# Designing a minibinder against Thermoproteus acylphosphatase

Let's begin with a methionine. It sits on a helix of our target, the acylphosphatase from Thermoproteus, and offers a long, flexible, nonpolar side chain. The site around it mixes other hydrophobic residues with an aspartate, an asparagine and arginines.

Here is the target: MKTRLRLIIQGELNLPGVPFRQIMRDVARMNGVTGWVRFLSDGAAEAVLEGEEAGVDAVLRFAYAGAQGTKVREVVVIKEEYKGEFADFKVI

And here is our starting minibinder, 86 residues long: MRGYERELRKALREIREVLKDRRLYRLVRDAVLESAERAEREPDFKKAWDFGEVEMQAALDPESGDLYVAFFYKGGFYYYNLPREQ

This is the structural model for those sequences.
């Protein structure tokens, strides 16, 4: 079942030497998930994930756990209608 | 394990420090070794394992040839990128 999630990830994520967005991209690609991730001006991350439910769940679990050296305080999950609009997963 | 030999040894040393339970370490080690072997012969290799306390994935990046290994353990996420050796 194809699904689409938008995530707002609050925490201490944009840290020197910690490739949070690149790890998310790699996890997404491992799980057949397309979309993108970016940092917001306040240091939060925003991501859009499209793919099979199990793959999207794997990326969501990473978002809750965070990368080594980061701290995730909250993940806001917004379910959206699947569009099939991405060919890859990009870091913006 | 030619193709990933040095990076594999490095990753397994780090995983051993994380997985103090000898049984869990052996399960993950064997899965990582399987992944490295299969990645050399399967260009789209990926697989997932559920060892209870450890949930693991491994996948080959077809563009770079890197082998990605990741697992969840006790609320933490552990990620290892293994570049293919020349």
């Amino acid at each position: 079942m194809k699904t689409r999630l938008r995530l707002i990830i609050q925490g201490e994520l944009n840290l020197p030497g910690v490739p949070f967005r690149q790890i998310m991209r790699d996890v997404a690609r491992m799980n057949g998930v397309t979309g993108w991730v970016r940092f917001l001006s306040d240091g939060a991350a925003e991501a859009v994930l499209e793919g099979e439910e199990a793959g999207v769940d794997a990326v969501l679990r990473f978002a809750y756990a965070g990368a080594q050296g980061t701290k995730v305080r909250e993940v806001v999950v917004i379910k959206e209608e699947y569009k099939g609009e991405f060919a890859d997963f990009k870091v913006i | 394990m030619r193709g990933y030999e040095r990076e594999l040894r490095k990753a397994l040393r780090e995983i051993r420090e994380v997985l103090k339970d000898r049984r869990l370490y052996r399960l993950v080690r064997d899965a990582v070794l399987e992944s490295a072997e299969r990645a050399e012969r399967e260009p789209d290799f990926k697989k997932a394992w559920d060892f209870g306390e450890v949930e693991m994935q491994a996948a080959l990046d077809p563009e770079s040839g890197d082998l990605y290994v990741a697992f969840f353990y006790k609320g933490g996420f552990y990620y290892y990128n293994l570049p293919r050796e020349q």

Every structure and outcome I describe is computed, and none has been measured at the bench.

The binder meets the target's helices with its strands. Its Ala59 and Tyr68 lie against that methionine, Met30, while its Phe72, Phe77 and Tyr79 cover nearby hydrophobic surface. Its Glu55 and Gln57 supply polar contacts. A script chooses the mutations, and each mutant is built on, and compared with, the best design so far, which I'll call the parent.

1. We start with Phe72→Lys, on the binder's third strand, where the ring rests against the target's Arg61, Phe62 and Ala65. The way I see it, this is a loss for predicted binding. No reliable bound arrangement emerges, so I have no new contacts to describe. Probably a positive charge is unwelcome beside Arg61, and the ring's packing is missed.

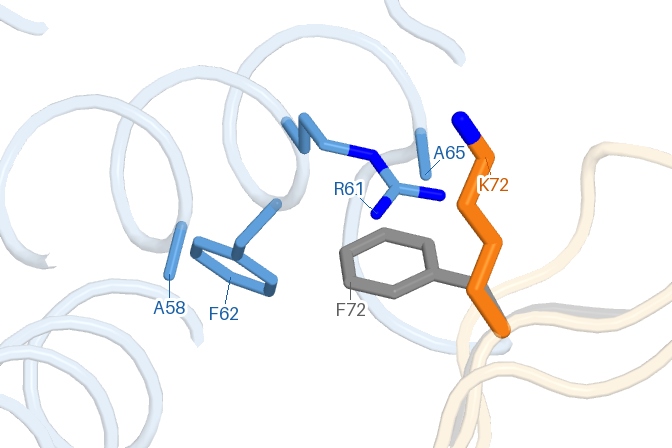
Phe72→Lys, laid onto the parent's pose, with the old side chain gray, the new one orange, and target Ala58, Arg61, Phe62 and Ala65 blue. Only one of the repeated predictions is pictured each time, with dashes for its possible hydrogen bonds; the text goes by what most predictions agree on, which may be fewer bonds.

2. Next is Glu55→Arg, on the second strand, where the glutamate forms a salt bridge with the target's Arg61. Carrying this mutation, the binder is impaired in predicted binding relative to the parent. Its placement on the target becomes uncertain, plausibly because an attraction has turned into a repulsion between arginines.

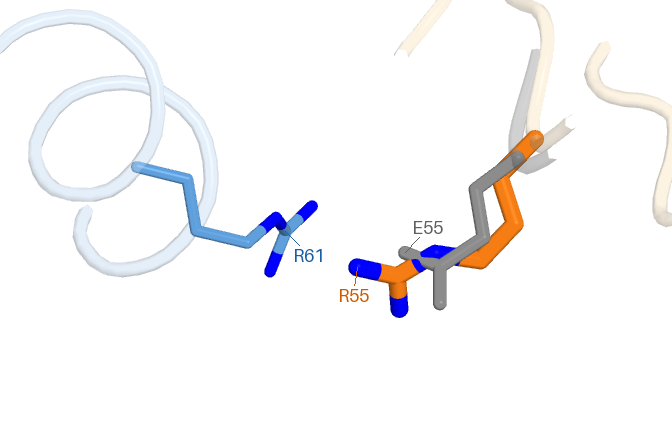
Glu55→Arg, with the target's Arg61.

3. Now take Ala70→Tyr, on the third strand. The alanine only grazes the target's Met30. With tyrosine in place, predicted binding rises sharply, and this mutant becomes the parent. The ring lies against the target's Val27 and Met30, and the tyrosine hydrogen-bonds to Asn31. The binder's Gln57 also settles against Met30. I infer that tyrosine fills space alanine left empty, matching a nonpolar surface with its ring and a polar neighbour with its hydroxyl.

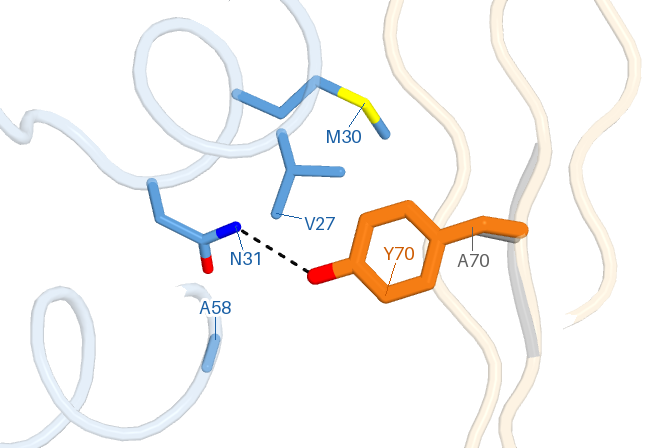
Ala70→Tyr, with the target's Val27, Met30, Asn31 and Ala58.

4. On the fourth strand we have Phe77→Met. In the parent, this ring touches the target's Ile23, Val27 and Phe62. The mutation is predicted to render the binder far less potent at binding the target. Methionine keeps Val27 and Phe62 but loses Ile23, while the binder's Tyr78 picks up the target's Gln68. A flexible chain apparently cannot cover this patch as a broad ring does.

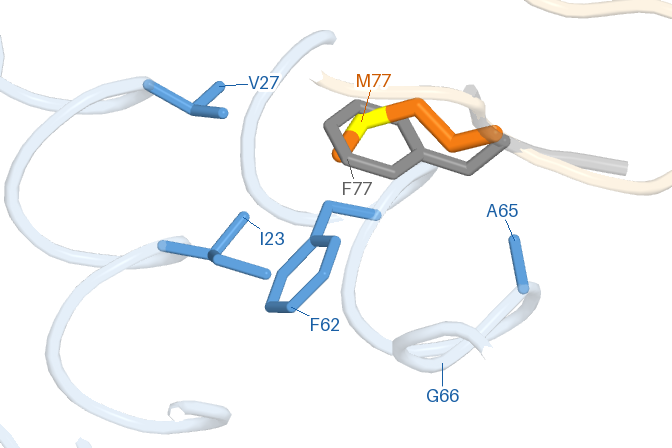
Phe77→Met, with the target's Ile23, Val27, Phe62, Ala65 and Gly66.

5. Glu55→Lys returns us to the second-strand partner of the target's Arg61. As I read the prediction, it is a large loss for binding. The lysine finds no lasting contact with the target. Both positive replacements have now fared poorly, which suggests that the negative charge is what suits this spot.

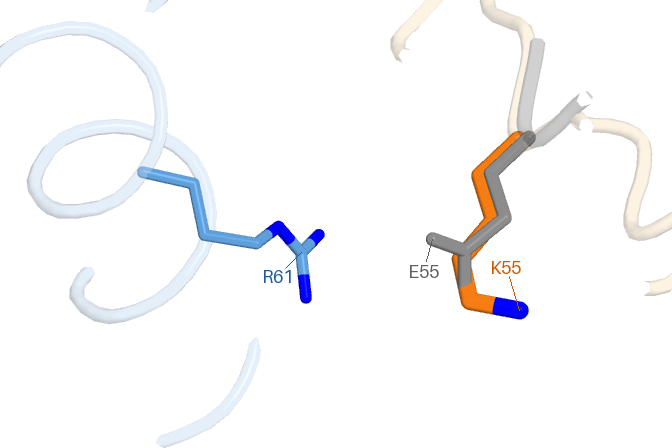
Glu55→Lys, with the target's Arg61.

6. Ala11→Val/Asp21→Ser/Lys47→Arg changes the binder's first helix, a loop and its first strand. None of these residues has a steady hold on the target. Carrying the set, the binder is expected to bind less well than the parent. The replacements make no steady contact either, so the interface doesn't explain the decline.

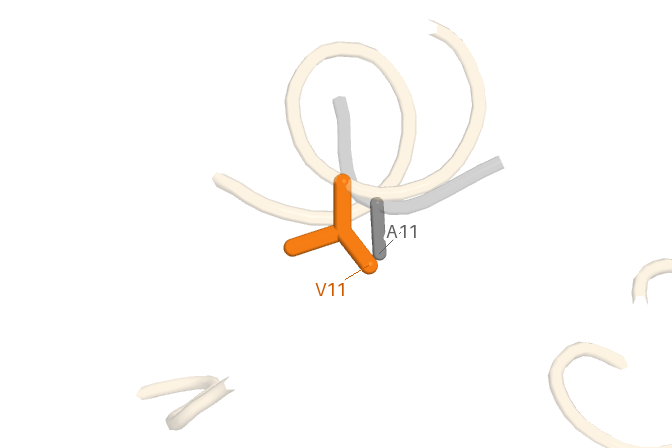
Ala11→Val, with no target residue near enough to draw.

7. In Ser35→Ala/Asp44→Glu/Tyr70→Phe, the first two positions, in the second helix and a loop, have no regular target partner. Tyr70 touches the target's Val27 and Met30 and hydrogen-bonds to Asn31. With these mutations in place, computed binding falls steeply, and no dependable complex emerges. Phenylalanine lacks the hydroxyl, so I suspect the missing bond to Asn31, though I can't separate that from the other changes.

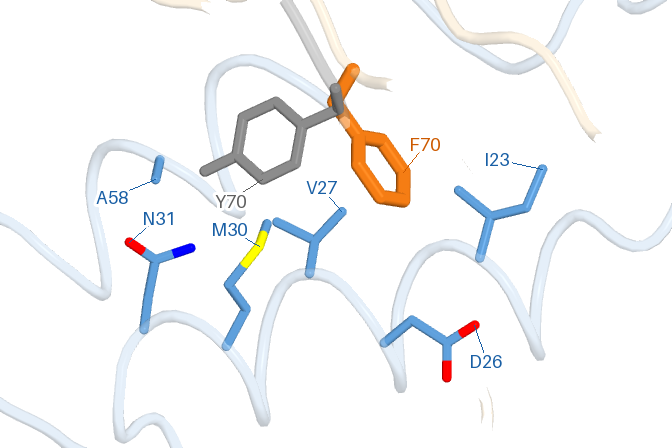
Tyr70→Phe, with the target's Ile23, Asp26, Val27, Met30, Asn31 and Ala58.

8. Lys46→Glu/Gln57→Leu/Tyr79→Met spans the first, second and fourth strands. In the parent, Lys46 and Gln57 hydrogen-bond to the backbone of the target's Met30, and Gln57 also leans on that residue and bonds to Asn31. Tyr79 lies against the target's Ile23 and Asp26, hydrogen-bonding to the latter. Together the mutations render the modelled binder far less potent, with no trustworthy placement. Stripping out these hydrogen-bonding groups is a likely cause, but no single mutation can take the blame.

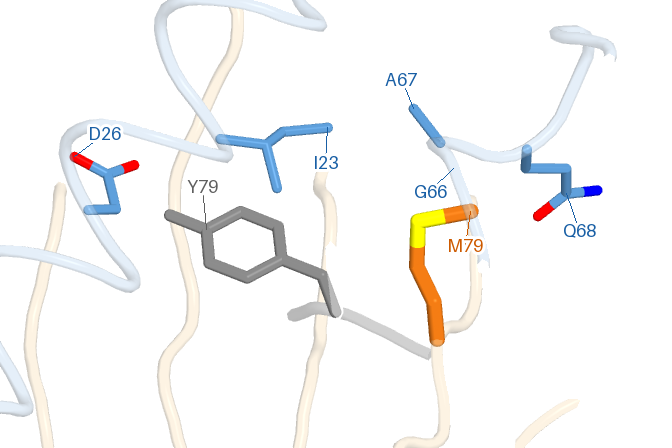
Tyr79→Met, with the target's Ile23, Asp26, Gly66, Ala67 and Gln68.

9. Consider Phe77→Val, at the fourth-strand ring that spans the target's Ile23, Val27 and Phe62. To my eye, this is a major loss for predicted binding. The binder has no clear position on the target. Valine is hydrophobic but short, and presumably cannot reach across the patch.

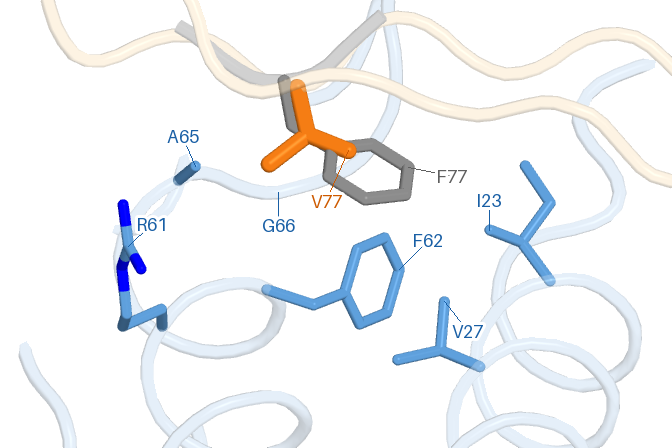
Phe77→Val, with the target's Ile23, Val27, Arg61, Phe62, Ala65 and Gly66.

10. Now comes Arg38→Leu/Tyr68→Lys/Asn81→Ala. Tyr68, on the third strand, rests on the target's Asp26 and Met30, while Arg38, in the second helix, and Asn81, on the fourth strand, make no lasting contact. Carrying these mutations, the binder is greatly improved in predicted binding, and all three pass into the new parent. Lys68 lies along Asp26 and forms a salt bridge with it, whereas Leu38 and Ala81 stay unengaged. Perhaps a slender, flexible chain fits beside Asp26 better than a ring, although this mutant alone cannot assign the credit.

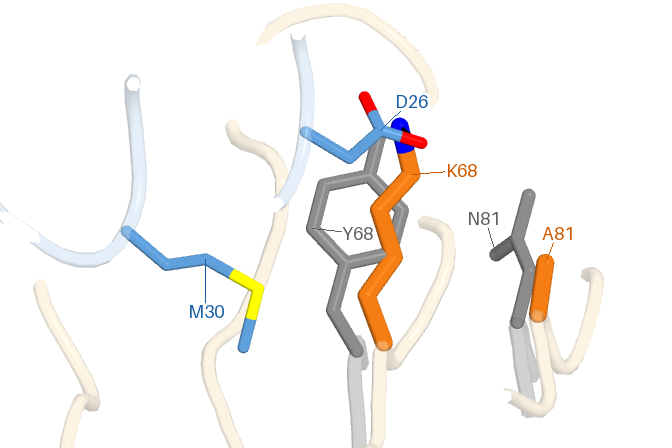
Tyr68→Lys/Asn81→Ala, with the target's Asp26 and Met30.

11. Lys68→Tyr restores the earlier residue where lysine pairs with the target's Asp26. With tyrosine back in place, predicted binding falls a long way. The ring again touches Asp26 and Met30, and the salt bridge is gone, as is a close approach of like charges between the binder's Asp61 and Asp26. Since Leu38 and Ala81 are still present, this comparison shows that position 68 matters in its own right.

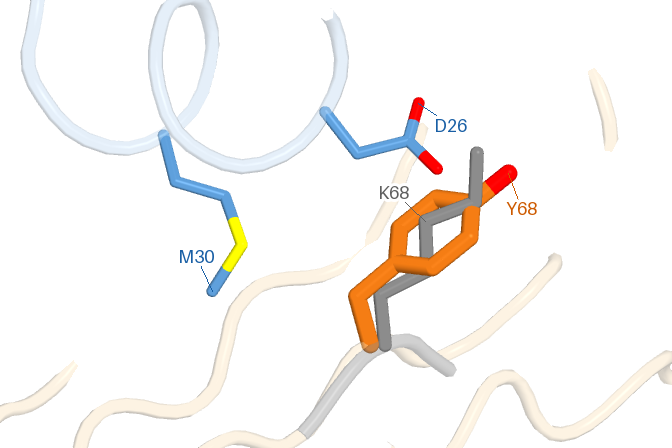
Lys68→Tyr, with the target's Asp26 and Met30.

12. Lys68→Met swaps the same partner of the target's Asp26 for an uncharged chain. This leaves the binder about as potent as the parent in the prediction, and we keep lysine. Methionine rests on the target's Asp26 and Met30 without a salt bridge. So the charge seems dispensable: both residues are unbranched and flexible, and packing against Met30 may make up for the lost pairing.

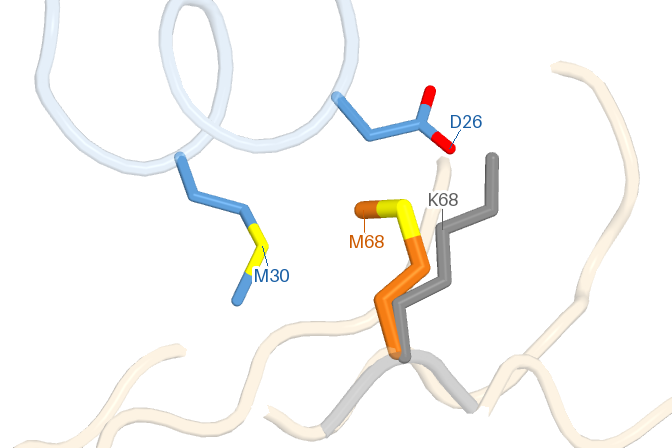
Lys68→Met, with the target's Asp26 and Met30.

13. Next is Glu55→Arg/Ala58→Asp/Glu63→Phe. On the binder's second strand, Glu55 pairs with the target's Arg61 and Ala58 brushes Met30, while Glu63, in a loop, skims the target's Arg29. The way I see it, the set is a heavy loss for computed binding. Arg55 now sits close to Arg61, Asp58 still only brushes Met30, and Phe63 has no steady partner. The binder's Gln57 also loses its Met30 packing and its bond to Asn31. Charge repulsion fits our earlier results at position 55, though the other mutations may contribute.

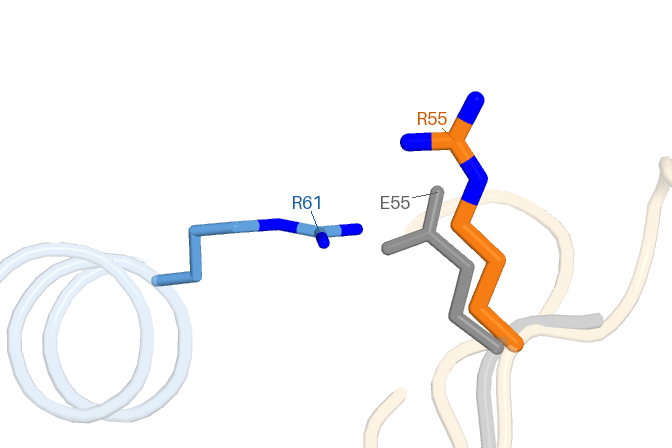
Glu55→Arg, with the target's Arg61.

14. Lys46→Met/Ala59→Val/Tyr70→Leu changes strand residues around the target's Met30. Lys46 bonds to its backbone, Ala59 rests against it, and Tyr70 touches it and Val27 while bonding to Asn31. Carrying this set, the binder is severely impaired in modelled binding. Every new side chain touches Met30, but their predecessors' hydrogen bonds and Val27 contact are gone, and the binder's Lys68 comes near the target's similarly charged Arg25. I infer that nonpolar contact with Met30 alone cannot replace what was lost.

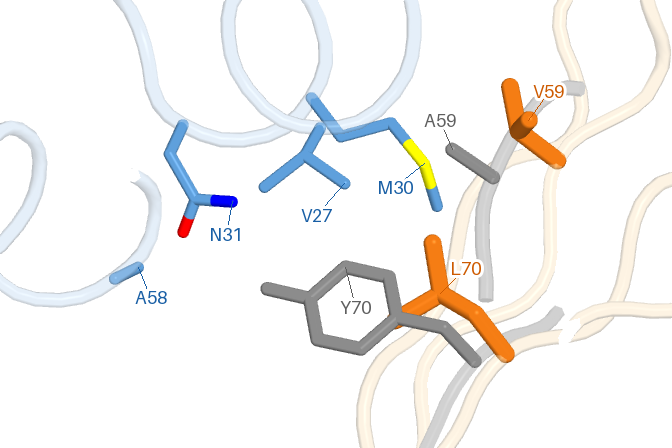
Ala59→Val/Tyr70→Leu, with the target's Val27, Met30, Asn31 and Ala58.

15. Phe72→Asp puts an acid on the third strand, where the parent's ring lies against the target's Arg61 and Phe62. With aspartate in place, predicted binding drops sharply. It does form a salt bridge with Arg61, but the ring's packing disappears, and the binder's Phe77 loses touch with the target's Ile23. The new charge pair seems a poor trade for hydrophobic cover.

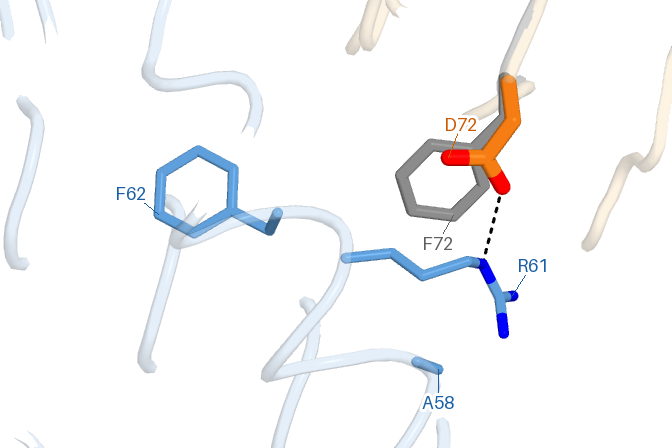
Phe72→Asp, with the target's Ala58, Arg61 and Phe62.

16. With Gln57→Tyr we are on the second strand, where glutamine leans on the target's Met30 and hydrogen-bonds to Asn31. This mutation is expected to render the binder much less potent than the parent. Tyrosine makes only glancing contact with Met30 and no bond to Asn31. Its rigid ring probably cannot put a polar group where the amide sat.

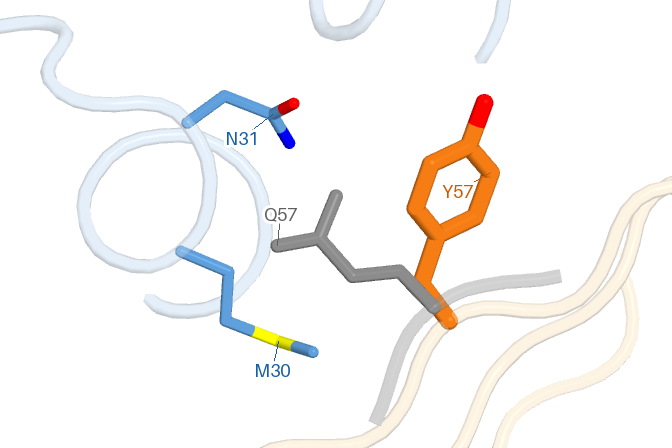
Gln57→Tyr, with the target's Met30 and Asn31.

17. Here is Ala11→Val alone, at a first-helix position with no steady target contact. I read it as a non-event for predicted binding, and the parent keeps alanine. Valine doesn't engage the target either. That points toward Asp21→Ser or Lys47→Arg as the trouble in mutant 6, although the parent was different then.

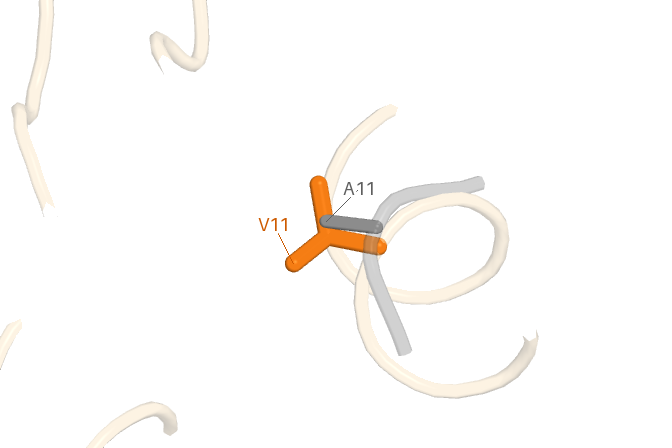
Ala11→Val, with no target residue within drawing range.

18. Phe77→His changes the kind of ring that the fourth strand presents to the target's Ile23, Val27 and Phe62. Carrying histidine, the binder is strongly impaired in predicted binding. The new ring touches the target's Phe62 and Ala65, leaving Ile23 and Val27. It is probably too small and polar for those aliphatic side chains.

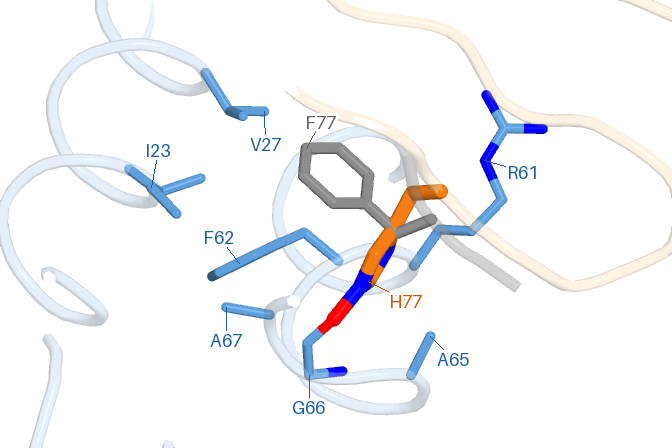
Phe77→His, with the target's Ile23, Val27, Arg61, Phe62, Ala65, Gly66 and Ala67.

19. Asp44→Glu/Lys68→Tyr/Phe77→Val alters an unengaged loop residue, the lysine paired with the target's Asp26, and the ring over its Ile23, Val27 and Phe62. With these in place, computed binding falls far below the parent's. No convincing bound arrangement appears. The mutations at 68 and 77 were each costly alone, so both probably contribute.

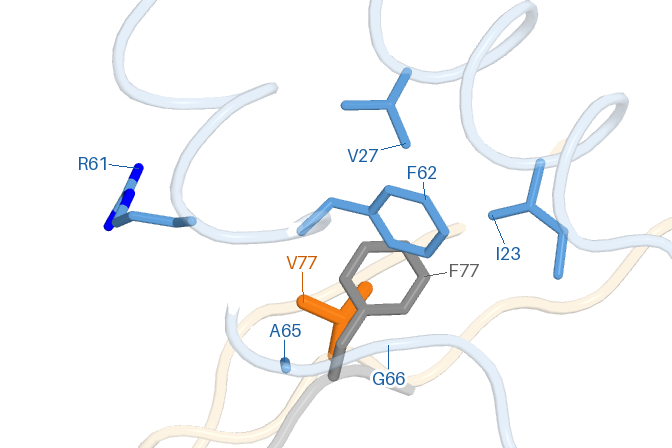
Phe77→Val, with the target's Ile23, Val27, Arg61, Phe62, Ala65 and Gly66.

The best design overall is therefore mutant 10, which carries Arg38→Leu/Tyr68→Lys/Ala70→Tyr/Asn81→Ala relative to the start. It is predicted to bind far better than the starting design, and its interface is modelled with confidence.

Here is its sequence: MRGYERELRKALREIREVLKDRRLYRLVRDAVLESAELAEREPDFKKAWDFGEVEMQAALDPESGDLKVYFFYKGGFYYYALPREQ

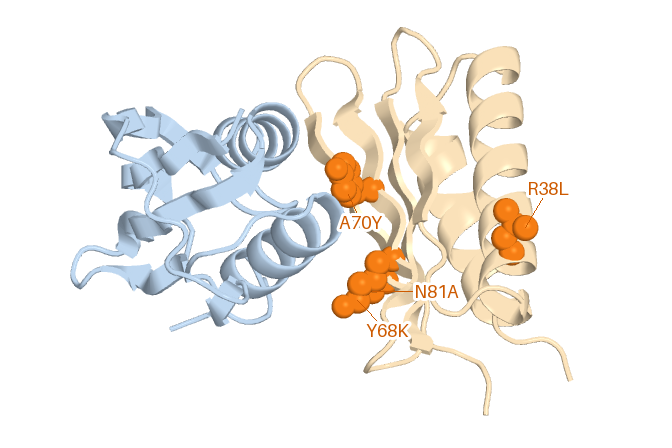
The whole final complex, with the target pale blue, the binder pale orange, and side chains that differ from the start as orange spheres.

So what does this target want? The predictions favor aromatic cover for its hydrophobic surface. That means tyrosine at binder position 70, reaching the target's Val27, Met30 and Asn31, phenylalanine at 72 against Arg61 and Phe62, and phenylalanine at 77 across Ile23, Val27 and Phe62.

Around those rings, they favor glutamate at binder position 55 for the target's Arg61, glutamine at 57 for Met30 and Asn31, and a flexible lysine or methionine at 68 beside Asp26. The binder's Lys46 and Ala59 also meet Met30, and its Tyr79 meets Ile23 and Asp26. These were changed only alongside other residues, so the case for keeping each is less direct.

The predictions argue against a positive charge at binder position 55, a charge of either sign at 72, tyrosine at 57 or 68, and a smaller or more polar residue at 77. They also discourage trading the hydrogen bonds around the target's Met30 and Asn31 for purely hydrophobic contact.